# A nanobody against a bacterial ATPase

The starting design is a 118-residue nanobody that sits against a bacterial ATPase, using all three CDRs and part of its framework. The structures and outcomes that follow are a structural model's predictions, plausible but unconfirmed by experiment.

Target: MATTSDTSVRREVVVNAPVERAFAVFTERFDTWWPRDFQIAERPAQVFVMEPRAGGRWYERAADGTECEWGEVLAWEPPSRLLLAWRISASWQYDPGLLTEVDVRFTDAGDGRTRVVLEHRGLEQYGAEAGRMTGTFGSDGGWSRVLAGYAAVVSR

Starting nanobody: EVQLVESGGGLVQAGGSLRLSCAASGSISSSAKMRWYRQAPGKQRELVASINSGGTTYYVDSVKGRFTISRDNAENTLYLQMNSLKPEDTAVYYCWDNYIGNDFGAYWGQGTQVTVSS

The two are predicted to dock like this:
């Protein structure tokens, strides 16, 4: 029988936009709200990219064309669901053998609003670092900060 | 509570030097990355330099050869040695860290002003 450990972070916001706009801003306008200090590579990122399809890439690109992979789009179900692979190790490097999942769901909250629920799962894949990574993603500076930036852009 | 506190800014003439310090409230030995950013009036905050836990450094082209980033894990302090300063280096300089002791997450300092007069 497996020992239960901290394996996920769940955060949500309610935004003043219908579901279609909430999804479009999250995905198609990803580069406008993702925090710049959350780039993974050392070289300054020029753009953050989320390709709009299942099997698409999730990555950053520097001005000289150098790319750093973050992971992939595992499910693309507009306007209600996005599932992403996050393959960034505890040392902030791309690791193709690491699989954690960011599951984002968009549901009607009435009055032209959308409830956006983000759940980062599979954090036990970090092994000995799982507690630290769960704490990092769950901190005020983690997913809460990311979603606050998203909500600010959506509500413009 | 986690804090990053920058110091060492000030007014300096072009060609001069300053050393910035960033004191962390906890251990930085587990920090995968630490960085210096700067923000000039009316501009967006930009990366200046970074250093990882293994000591590998990166500098933007505009400061390469003039600035040196270093970290002292025993003193929980990040440094930026700035030589051959130019008026375009005038900005508020910010420290950034992705982990401090038992306090997880990404952290910013409050900034220190550097002003380079011609």
């Amino acid at each position: 029988m497996a020992t239960t450990s901290d394996t996920s972070v769940r955060r949500e916001v309610v935004v003043n936009a219908p579901v279609e706009r909430a999804f479009a801003v999250f995905t198609e306008r990803f580069d406008t709200w993702w925090p710049r200090d959350f780039q993974i590579a050392e070289r300054p990122a020029q753009v953050f990219v989320m390709e709009p399809r299942a099997g698409g890439r999730w990555y950053e690109r520097a001005a000289d064309g150098t790319e750093c992979e973050w992971g992939e789009v595992l499910a693309w179900e507009p306007p209600s669901r996005l599932l992403l692979a996050w393959r960034i190790s505890a040392s902030w490097q791309y690791d193709p053998g690491l699989l954690t999942e960011v599951d984002v769901r968009f549901t009607d909250a009435g009055d032209g609003r959308t409830r956006v629920v983000l759940e980062h799962r599979g954090l036990e894949q970090y092994g000995a670092e799982a507690g630290r990574m769960t704490g990092t993603f769950g901190s005020d500076g983690g997913w809460s900060r990311v979603l606050a930036g998203y909500a600010a852009v959506v509500s413009r | 509570e986690v804090q990053l506190v920058e110091s060492g800014g000030g007014l300096v003439q072009a060609g001069g030097s300053l050393r910035l310090s960033c004191a962390a409230s906890g251990s930085i030995s587990s920090s995968a990355k630490m960085r210096w950013y700067r923000q000039a009036p009316g501009k967006q905050r930009e990366l200046v330099a970074s250093i990882n836990s293994g000591g590998t450094t990166y500098y933007v082209d505009s400061v390469k050869g003039r600035f040196t980033i270093s970290r002292d894990n025993a003193e929980n302090t990040l440094y930026l040695q700035m030589n051959s300063l130019k008026p375009e280096d005038t900005a508020v300089y910010y420290c950034w860290d992705n982990y401090i002791g038992n306090d997880f997450g990404a952290y910013w300092g409050q900034g220190t002003q550097v002003t380079v007069s011609s």

Residues are numbered sequentially along each chain, without an antibody numbering scheme. Much of the interface follows the target's loop from Asp37 to Pro44. The binder's Lys33 and Arg35 hydrogen-bond to its backbone, while Trp96 and Trp108 lie against the target's Asp37. CDR3 also reaches the target's Trp92, on a strand, and a helix carrying Arg132, Gly135 and Thr136.

Each variant is built on the incumbent, the best design so far, and compared with it. Edited residues always belong to the binder.

## CDR3 and CDR2 along the target loop

The first edit is alanine 106 to valine, at a CDR3 position resting on the target's Phe38. The variant ranks far higher and becomes the incumbent. Val106 lies against the target's Asp37 instead, and the pose shifts: the binder's Lys33 loses a salt bridge to the target's Glu42, and both it and Arg35 rearrange their backbone hydrogen bonds. The branched side chain may seat CDR3 better, though the gain could come from the wider repositioning.

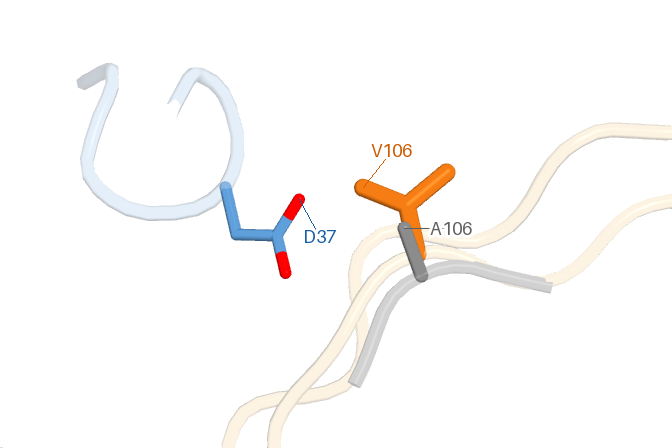
Alanine 106 to valine near the target's Asp37, with the old binder overlaid on the new pose; in close-ups, old side chains are gray, new ones orange and target residues blue. Throughout, dashed lines are the polar contacts of just the one model drawn; some don't hold up in repeat predictions, and the text doesn't count them.

Next come asparagine 52 to serine, asparagine 98 to glutamine and phenylalanine 104 to methionine. Asn52 hydrogen-bonds to the target's Glu42 and Asn98 to its Asp37 backbone, while Phe104 lies across its Phe38, Trp92, Thr136, Gly141 and Gly142. This variant ranks far lower, and the model cannot place it reliably. Altered hydrogen-bonding reach or the loss of a flat ring could each be responsible.

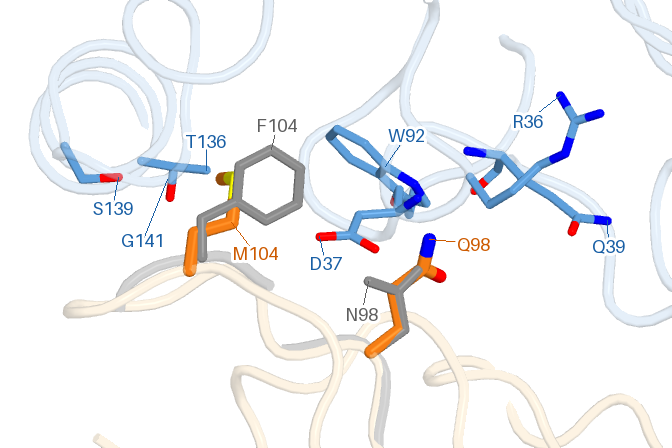
Phenylalanine 104 to methionine and asparagine 98 to glutamine, overlaid on the earlier pose near the target's Asp37, Trp92 and Thr136.

Another variant takes serine 50 to aspartate, asparagine 98 to aspartate and glycine 105 to leucine. Ser50 hydrogen-bonds to the backbone of the target's Glu42, Asn98 to that of Asp37, and Gly105 only grazes the target's Asp37 and Arg145. The combination is predicted to be very harmful and leaves no dependable pose. Placing two carboxylates beside an acidic loop is one plausible cause.

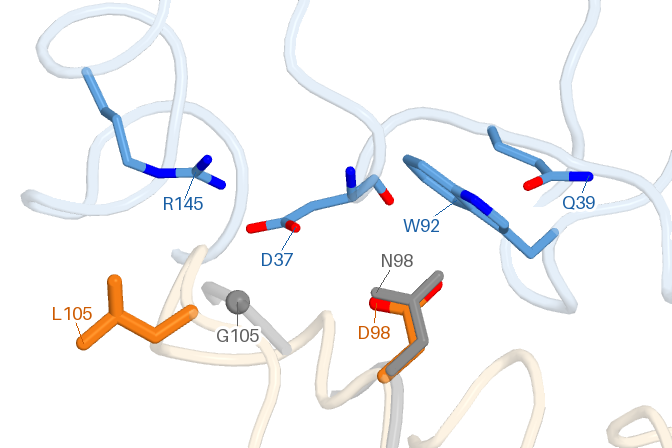
Asparagine 98 to aspartate and glycine 105 to leucine, overlaid on the earlier pose near the target's Asp37, Gln39, Trp92 and Arg145.

Serine 50 to lysine is then tried with phenylalanine 104 to valine and glycine 105 to proline. These alter the contact with the target's Glu42, the ring lying between its Phe38 and Thr136, and the glycine near its Asp37. The modelled interaction gets much weaker, with no settled arrangement. Lysine may be too long despite its complementary charge, or the smaller valine and rigid proline may upset CDR3.

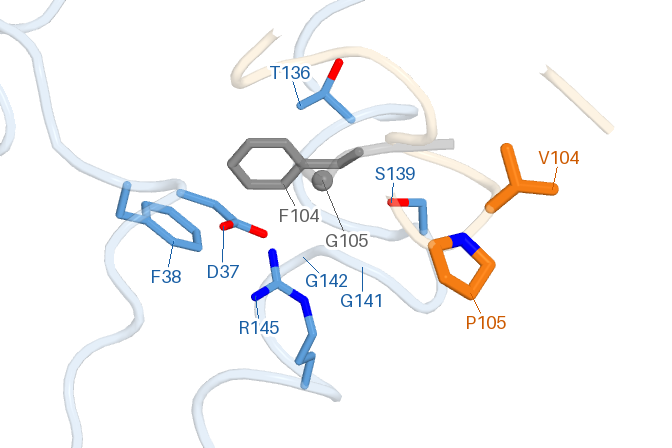
Phenylalanine 104 to valine and glycine 105 to proline, overlaid on the earlier pose near the target's Phe38, Thr136 and Arg145.

## Around the target's Arg43, Trp92 and Arg132

The following variant changes serine 30 to tyrosine, tyrosine 58 to aspartate and isoleucine 100 to glutamate. Ser30 brushes the target's Arg132, and Tyr58 leans on its Arg43. Ile100 sits against the target's Trp92, with a backbone hydrogen bond to Thr136. The variant ranks higher, and all three edits are carried forward.

Asp58 forms a salt bridge with the target's Arg43. Glu100 forms one with its Arg132 and hydrogen-bonds to its Trp92, while Tyr30 finds no lasting partner. The pose shifts again, restoring the binder's Lys33 bridge to the target's Glu42. Pairing acids with the target's arginines is the likely benefit, although no edit is isolated here.

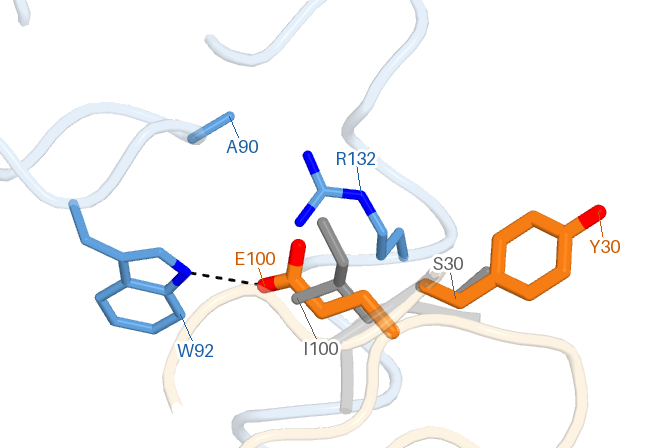
Isoleucine 100 to glutamate and serine 30 to tyrosine, with the old binder overlaid on the new pose near the target's Ala90, Trp92 and Arg132.

In this pose Asn98 only skims the target's Trp92 and Thr136, and the next edit is asparagine 98 to leucine alone. It ranks far lower, with no trustworthy placement. Such light contacts do not explain why leucine fares so poorly in this background.

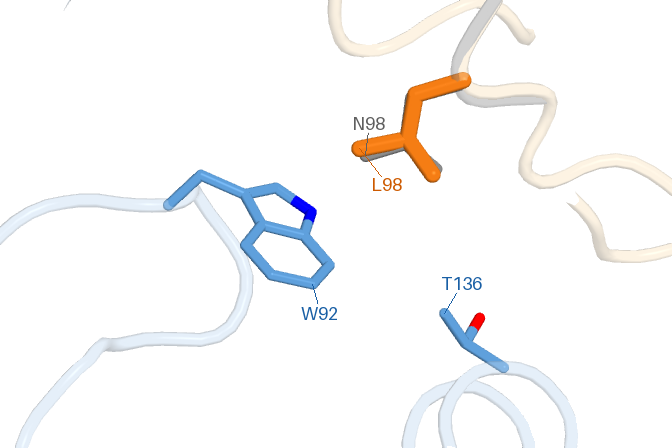
Asparagine 98 to leucine beside the target's Trp92 and Thr136.

## The charged contacts and their neighbours

Lysine 33 to tryptophan, arginine 35 to isoleucine and aspartate 58 to asparagine are made together. Lys33 bridges to the target's Glu42, hydrogen-bonds to its Ile40 backbone and lies against its Trp92. Arg35 holds the target backbone at Asp37 and Gln39, and Asp58 pairs with the target's Arg43. The result is predicted to be very harmful, and no convincing pose remains. All three charges are gone, and hydrophobic replacements probably cannot satisfy the loop's carbonyls.

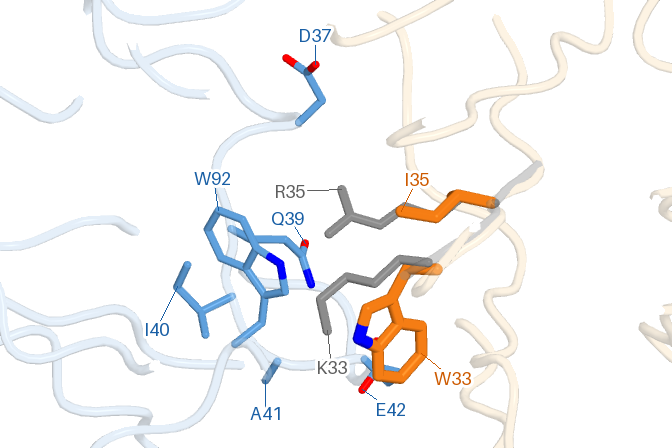
Lysine 33 to tryptophan and arginine 35 to isoleucine, overlaid on the earlier pose near the target's Asp37, Gln39, Ile40 and Glu42.

Two reversions, aspartate 58 to tyrosine and glutamate 100 to isoleucine, now accompany phenylalanine 104 to tyrosine. The acids pair with the target's Arg43 and Arg132, and Phe104 rests on its Arg132 and Gly135. The variant ranks far lower, though it still has a defined pose. Tyr58 covers the target's Glu42 to Pro44, Tyr104 spreads along the helix, and Ile100 has no persistent contact. The broader aromatic packing apparently cannot replace the salt bridges, though the new hydroxyl at 104 may carry its own cost.

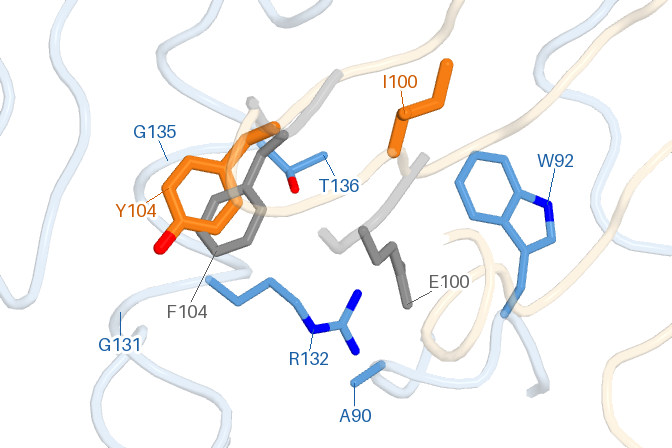
Phenylalanine 104 to tyrosine and glutamate 100 to isoleucine near the target's Trp92, Arg132, Gly135 and Thr136.

The next set is lysine 33 to phenylalanine, asparagine 52 to arginine and aspartate 58 to asparagine. All three original residues touch the target's Glu42, through a salt bridge, a hydrogen bond and packing, respectively. The modelled interaction is much weaker and the placement uncertain. An arginine at 52 evidently does not make up for the charges removed at 33 and 58, and may itself crowd the site.

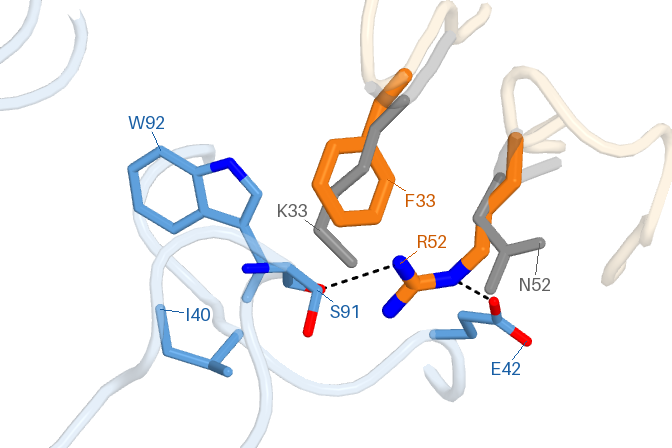
Asparagine 52 to arginine and lysine 33 to phenylalanine near the target's Ile40, Glu42, Ser91 and Trp92.

Isoleucine 51 to arginine changes a CDR2 residue with no regular target contact. On its own the edit ranks far lower, and the model finds no reliable fit. The contacts offer no explanation.

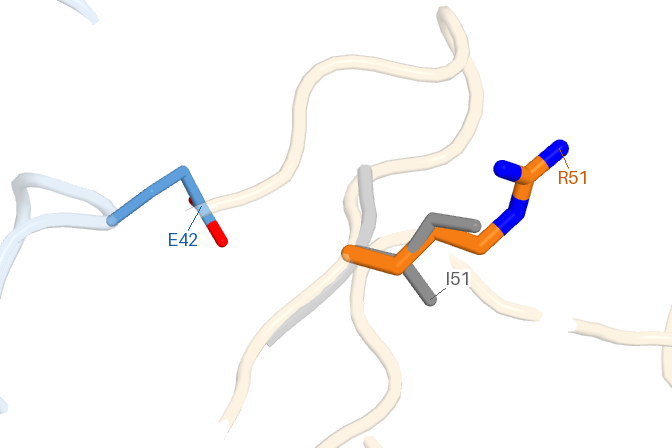
Isoleucine 51 to arginine near the target's Glu42.

Lysine 33 to arginine is combined with aspartate 58 to tyrosine and glutamate 100 to isoleucine. The original residues bridge to the target's Glu42, Arg43 and Arg132, respectively. This variant ranks lower. In a shifted pose, Arg33 takes over the hydrogen bonds to the target's Asp37 and Gln39 backbone from the binder's Arg35. Tyr58 lies on the target's Arg43 and Pro44, while Ile100 meets its Trp92 and makes backbone hydrogen bonds to its Arg132 and Thr136. None of the three retains a salt bridge, which probably accounts for the decline.

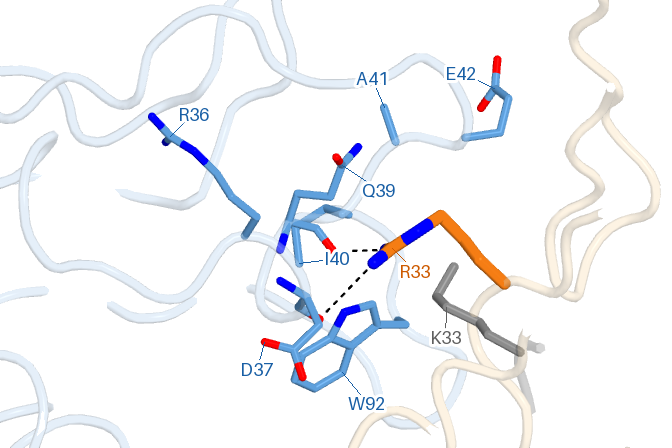
Lysine 33 to arginine near the target's Asp37, Gln39, Ile40, Glu42 and Trp92.

## CDR3 by the strand and helix, with CDR1 and CDR2

Asparagine 98 to glutamate returns to the position that lightly touches the target's Trp92 and Thr136. The edit is predicted to be very harmful, leaving the pose unresolved. A charge here may lack a partner, particularly with the binder's own Glu100 close in sequence.

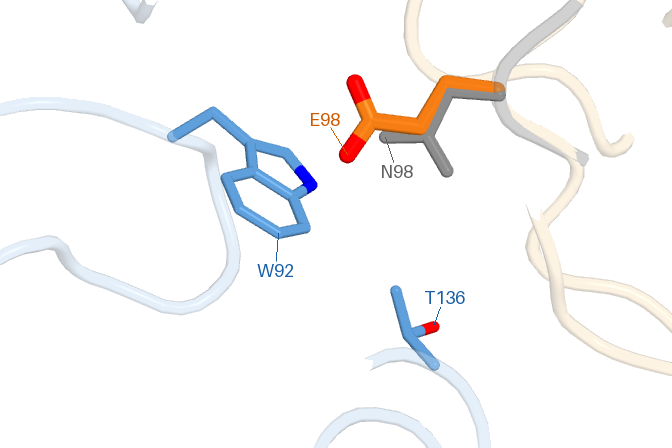
Asparagine 98 to glutamate, overlaid on the earlier pose beside the target's Trp92 and Thr136.

Then come aspartate 58 to arginine, asparagine 98 to serine and phenylalanine 104 to methionine. Asp58 pairs with the target's Arg43, Asn98 skims its Trp92, and Phe104 lies on its helix. The variant ranks far lower and cannot be docked with any certainty. Arg58 would face a like charge, a reasonable suspect, though the CDR3 edits may contribute.

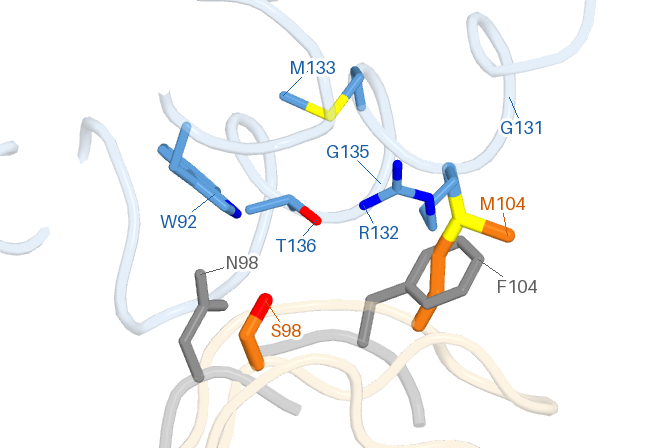
Phenylalanine 104 to methionine and asparagine 98 to serine near the target's Trp92, Arg132, Gly135 and Thr136.

Arginine 35 to alanine is tried with asparagine 98 to methionine and glutamate 100 to glutamine. Arg35 holds the target's loop backbone, Asn98 sits by its Trp92, and Glu100 engages both that tryptophan and the target's Arg132. The modelled interaction weakens sharply, and no clear pose emerges. Alanine cannot supply arginine's hydrogen bonds and glutamine cannot form a salt bridge, so either loss could matter.

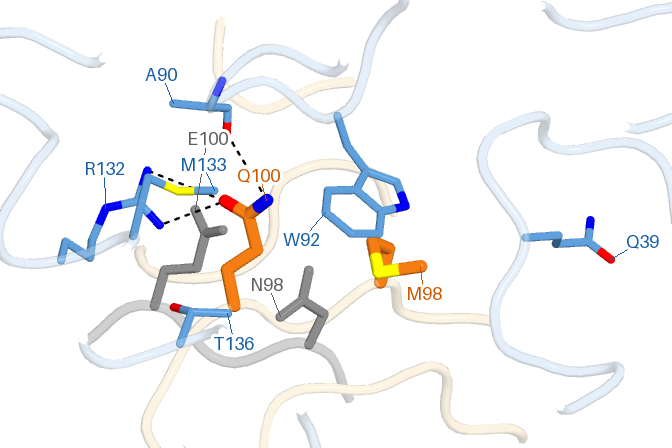
Glutamate 100 to glutamine and asparagine 98 to methionine near the target's Trp92, Arg132 and Thr136.

Aspartate 58 to asparagine now appears alone, at the residue that touches the target's Glu42 and bridges to its Arg43. It ranks far lower, without a credible pose. The shape hardly changes, so the charge probably matters. Tyrosine does support a pose here, perhaps through packing that asparagine cannot offer. This edit might also suffice to explain the two earlier variants containing it.

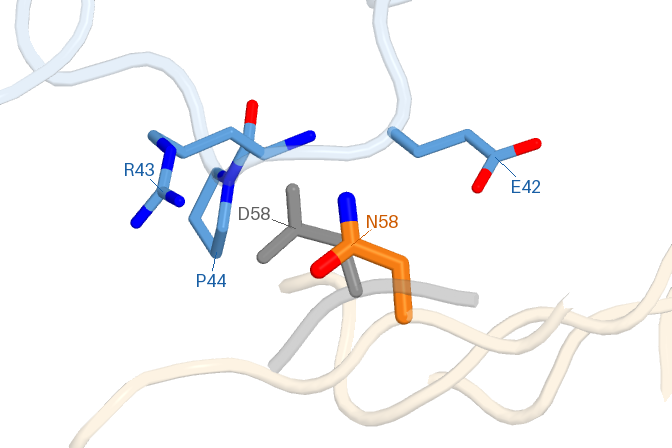
Aspartate 58 to asparagine beside the target's Glu42, Arg43 and Pro44.

Glycine 105 to isoleucine puts a branched side chain where the binder just brushes the target's Ser139. The edit is predicted to be very harmful, and the binder has no assured placement. Together with the leucine and proline variants, this suggests that CDR3 needs glycine's small size or backbone freedom.

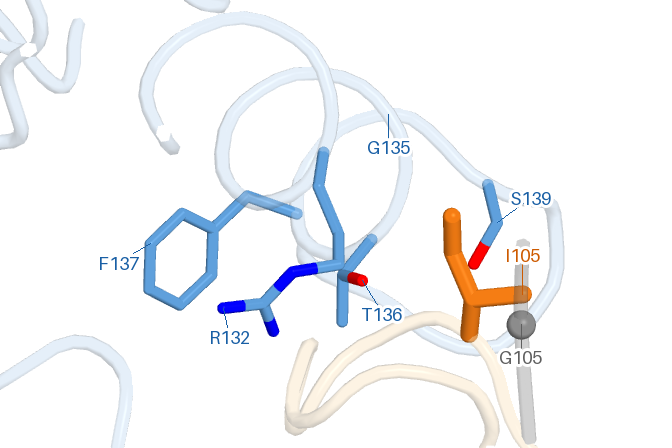
Glycine 105 to isoleucine, overlaid on the earlier pose near the target's Gly135, Thr136 and Ser139.

Isoleucine 51 to arginine and asparagine 98 to leucine are then combined with glycine 101 to histidine. Neither Ile51 nor Gly101 consistently touches the target, and Asn98 only grazes its Trp92 and Thr136. The variant ranks far higher and becomes the incumbent.

Leu98 settles against the target's Trp92, a suitable partner for a hydrophobic side chain. Arg51 just reaches the target's Glu42, and His101 makes no stable contact. The binder's Glu100 gains a hydrogen bond to the target's Thr136, and Phe104 now lies against that threonine too. Arg51 and Leu98 each ranked far lower alone, so the benefit depends on context. His101 may reshape CDR3, but it is never tested separately, and the contacts leave the reversal largely unexplained.

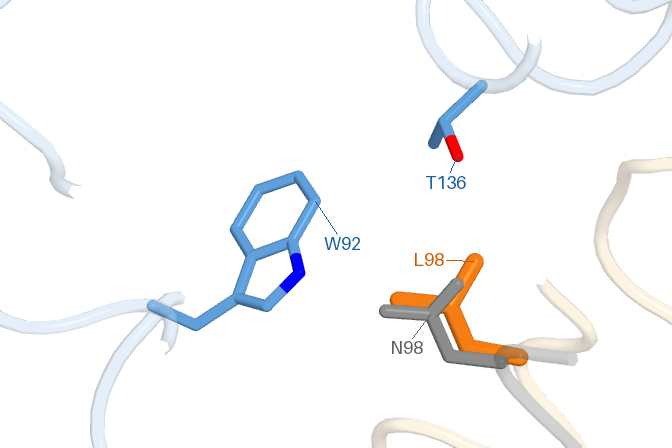
Asparagine 98 to leucine next to the target's Trp92 and Thr136.

## What the target wants

That last variant is the best overall, ranking far above the start with a confidently predicted interface. It carries Tyr30, Arg51, Asp58, Leu98, Glu100, His101 and Val106.

Final nanobody: EVQLVESGGGLVQAGGSLRLSCAASGSISYSAKMRWYRQAPGKQRELVASRNSGGTTDYVDSVKGRFTISRDNAENTLYLQMNSLKPEDTAVYYCWDLYEHNDFGVYWGQGTQVTVSS

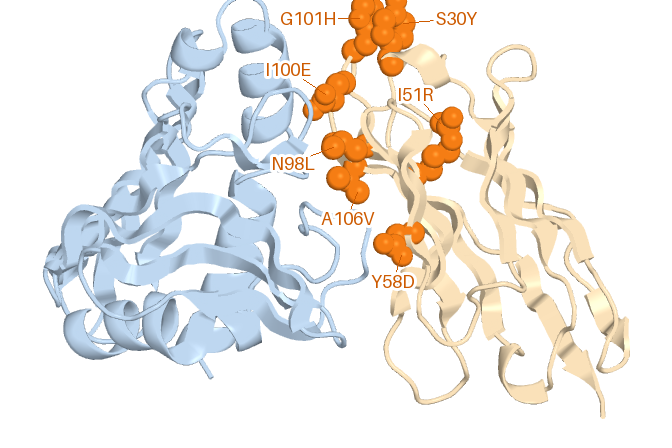
The final complex, with the target pale blue, the binder pale orange and side chains that differ from the start as orange spheres.

The predictions favor a binder that matches the target loop's polar groups. Lys33 pairs with the target's Glu42, and it and Arg35 donate hydrogen bonds to the loop backbone. The small polar Ser50 and Asn52 also engage that glutamate. Acids at binder positions 58 and 100 meet the target's Arg43 and Arg132, with the clearest evidence at 58.

Around these, the model favors Phe104 on the target's helix, Val106 near the base of CDR3, and Leu98 on the target's Trp92, though the leucine helps only in a design that also has Arg51 and His101. The binder's Trp96 and Trp108 cover the target's Asp37, and Leu47 covers its Pro44, but these are never varied. Nor is the binder's Lys64, whose positive charge remains close to the target's Arg43.

The predictions argue against neutralizing or reversing the charge at 58, adding bulk at 105 and placing an acid at 98. Hydrophobic replacements at 33 or 35 and substitutions at 50, 52 or 104 also look unfavorable, although these are seen only alongside other edits.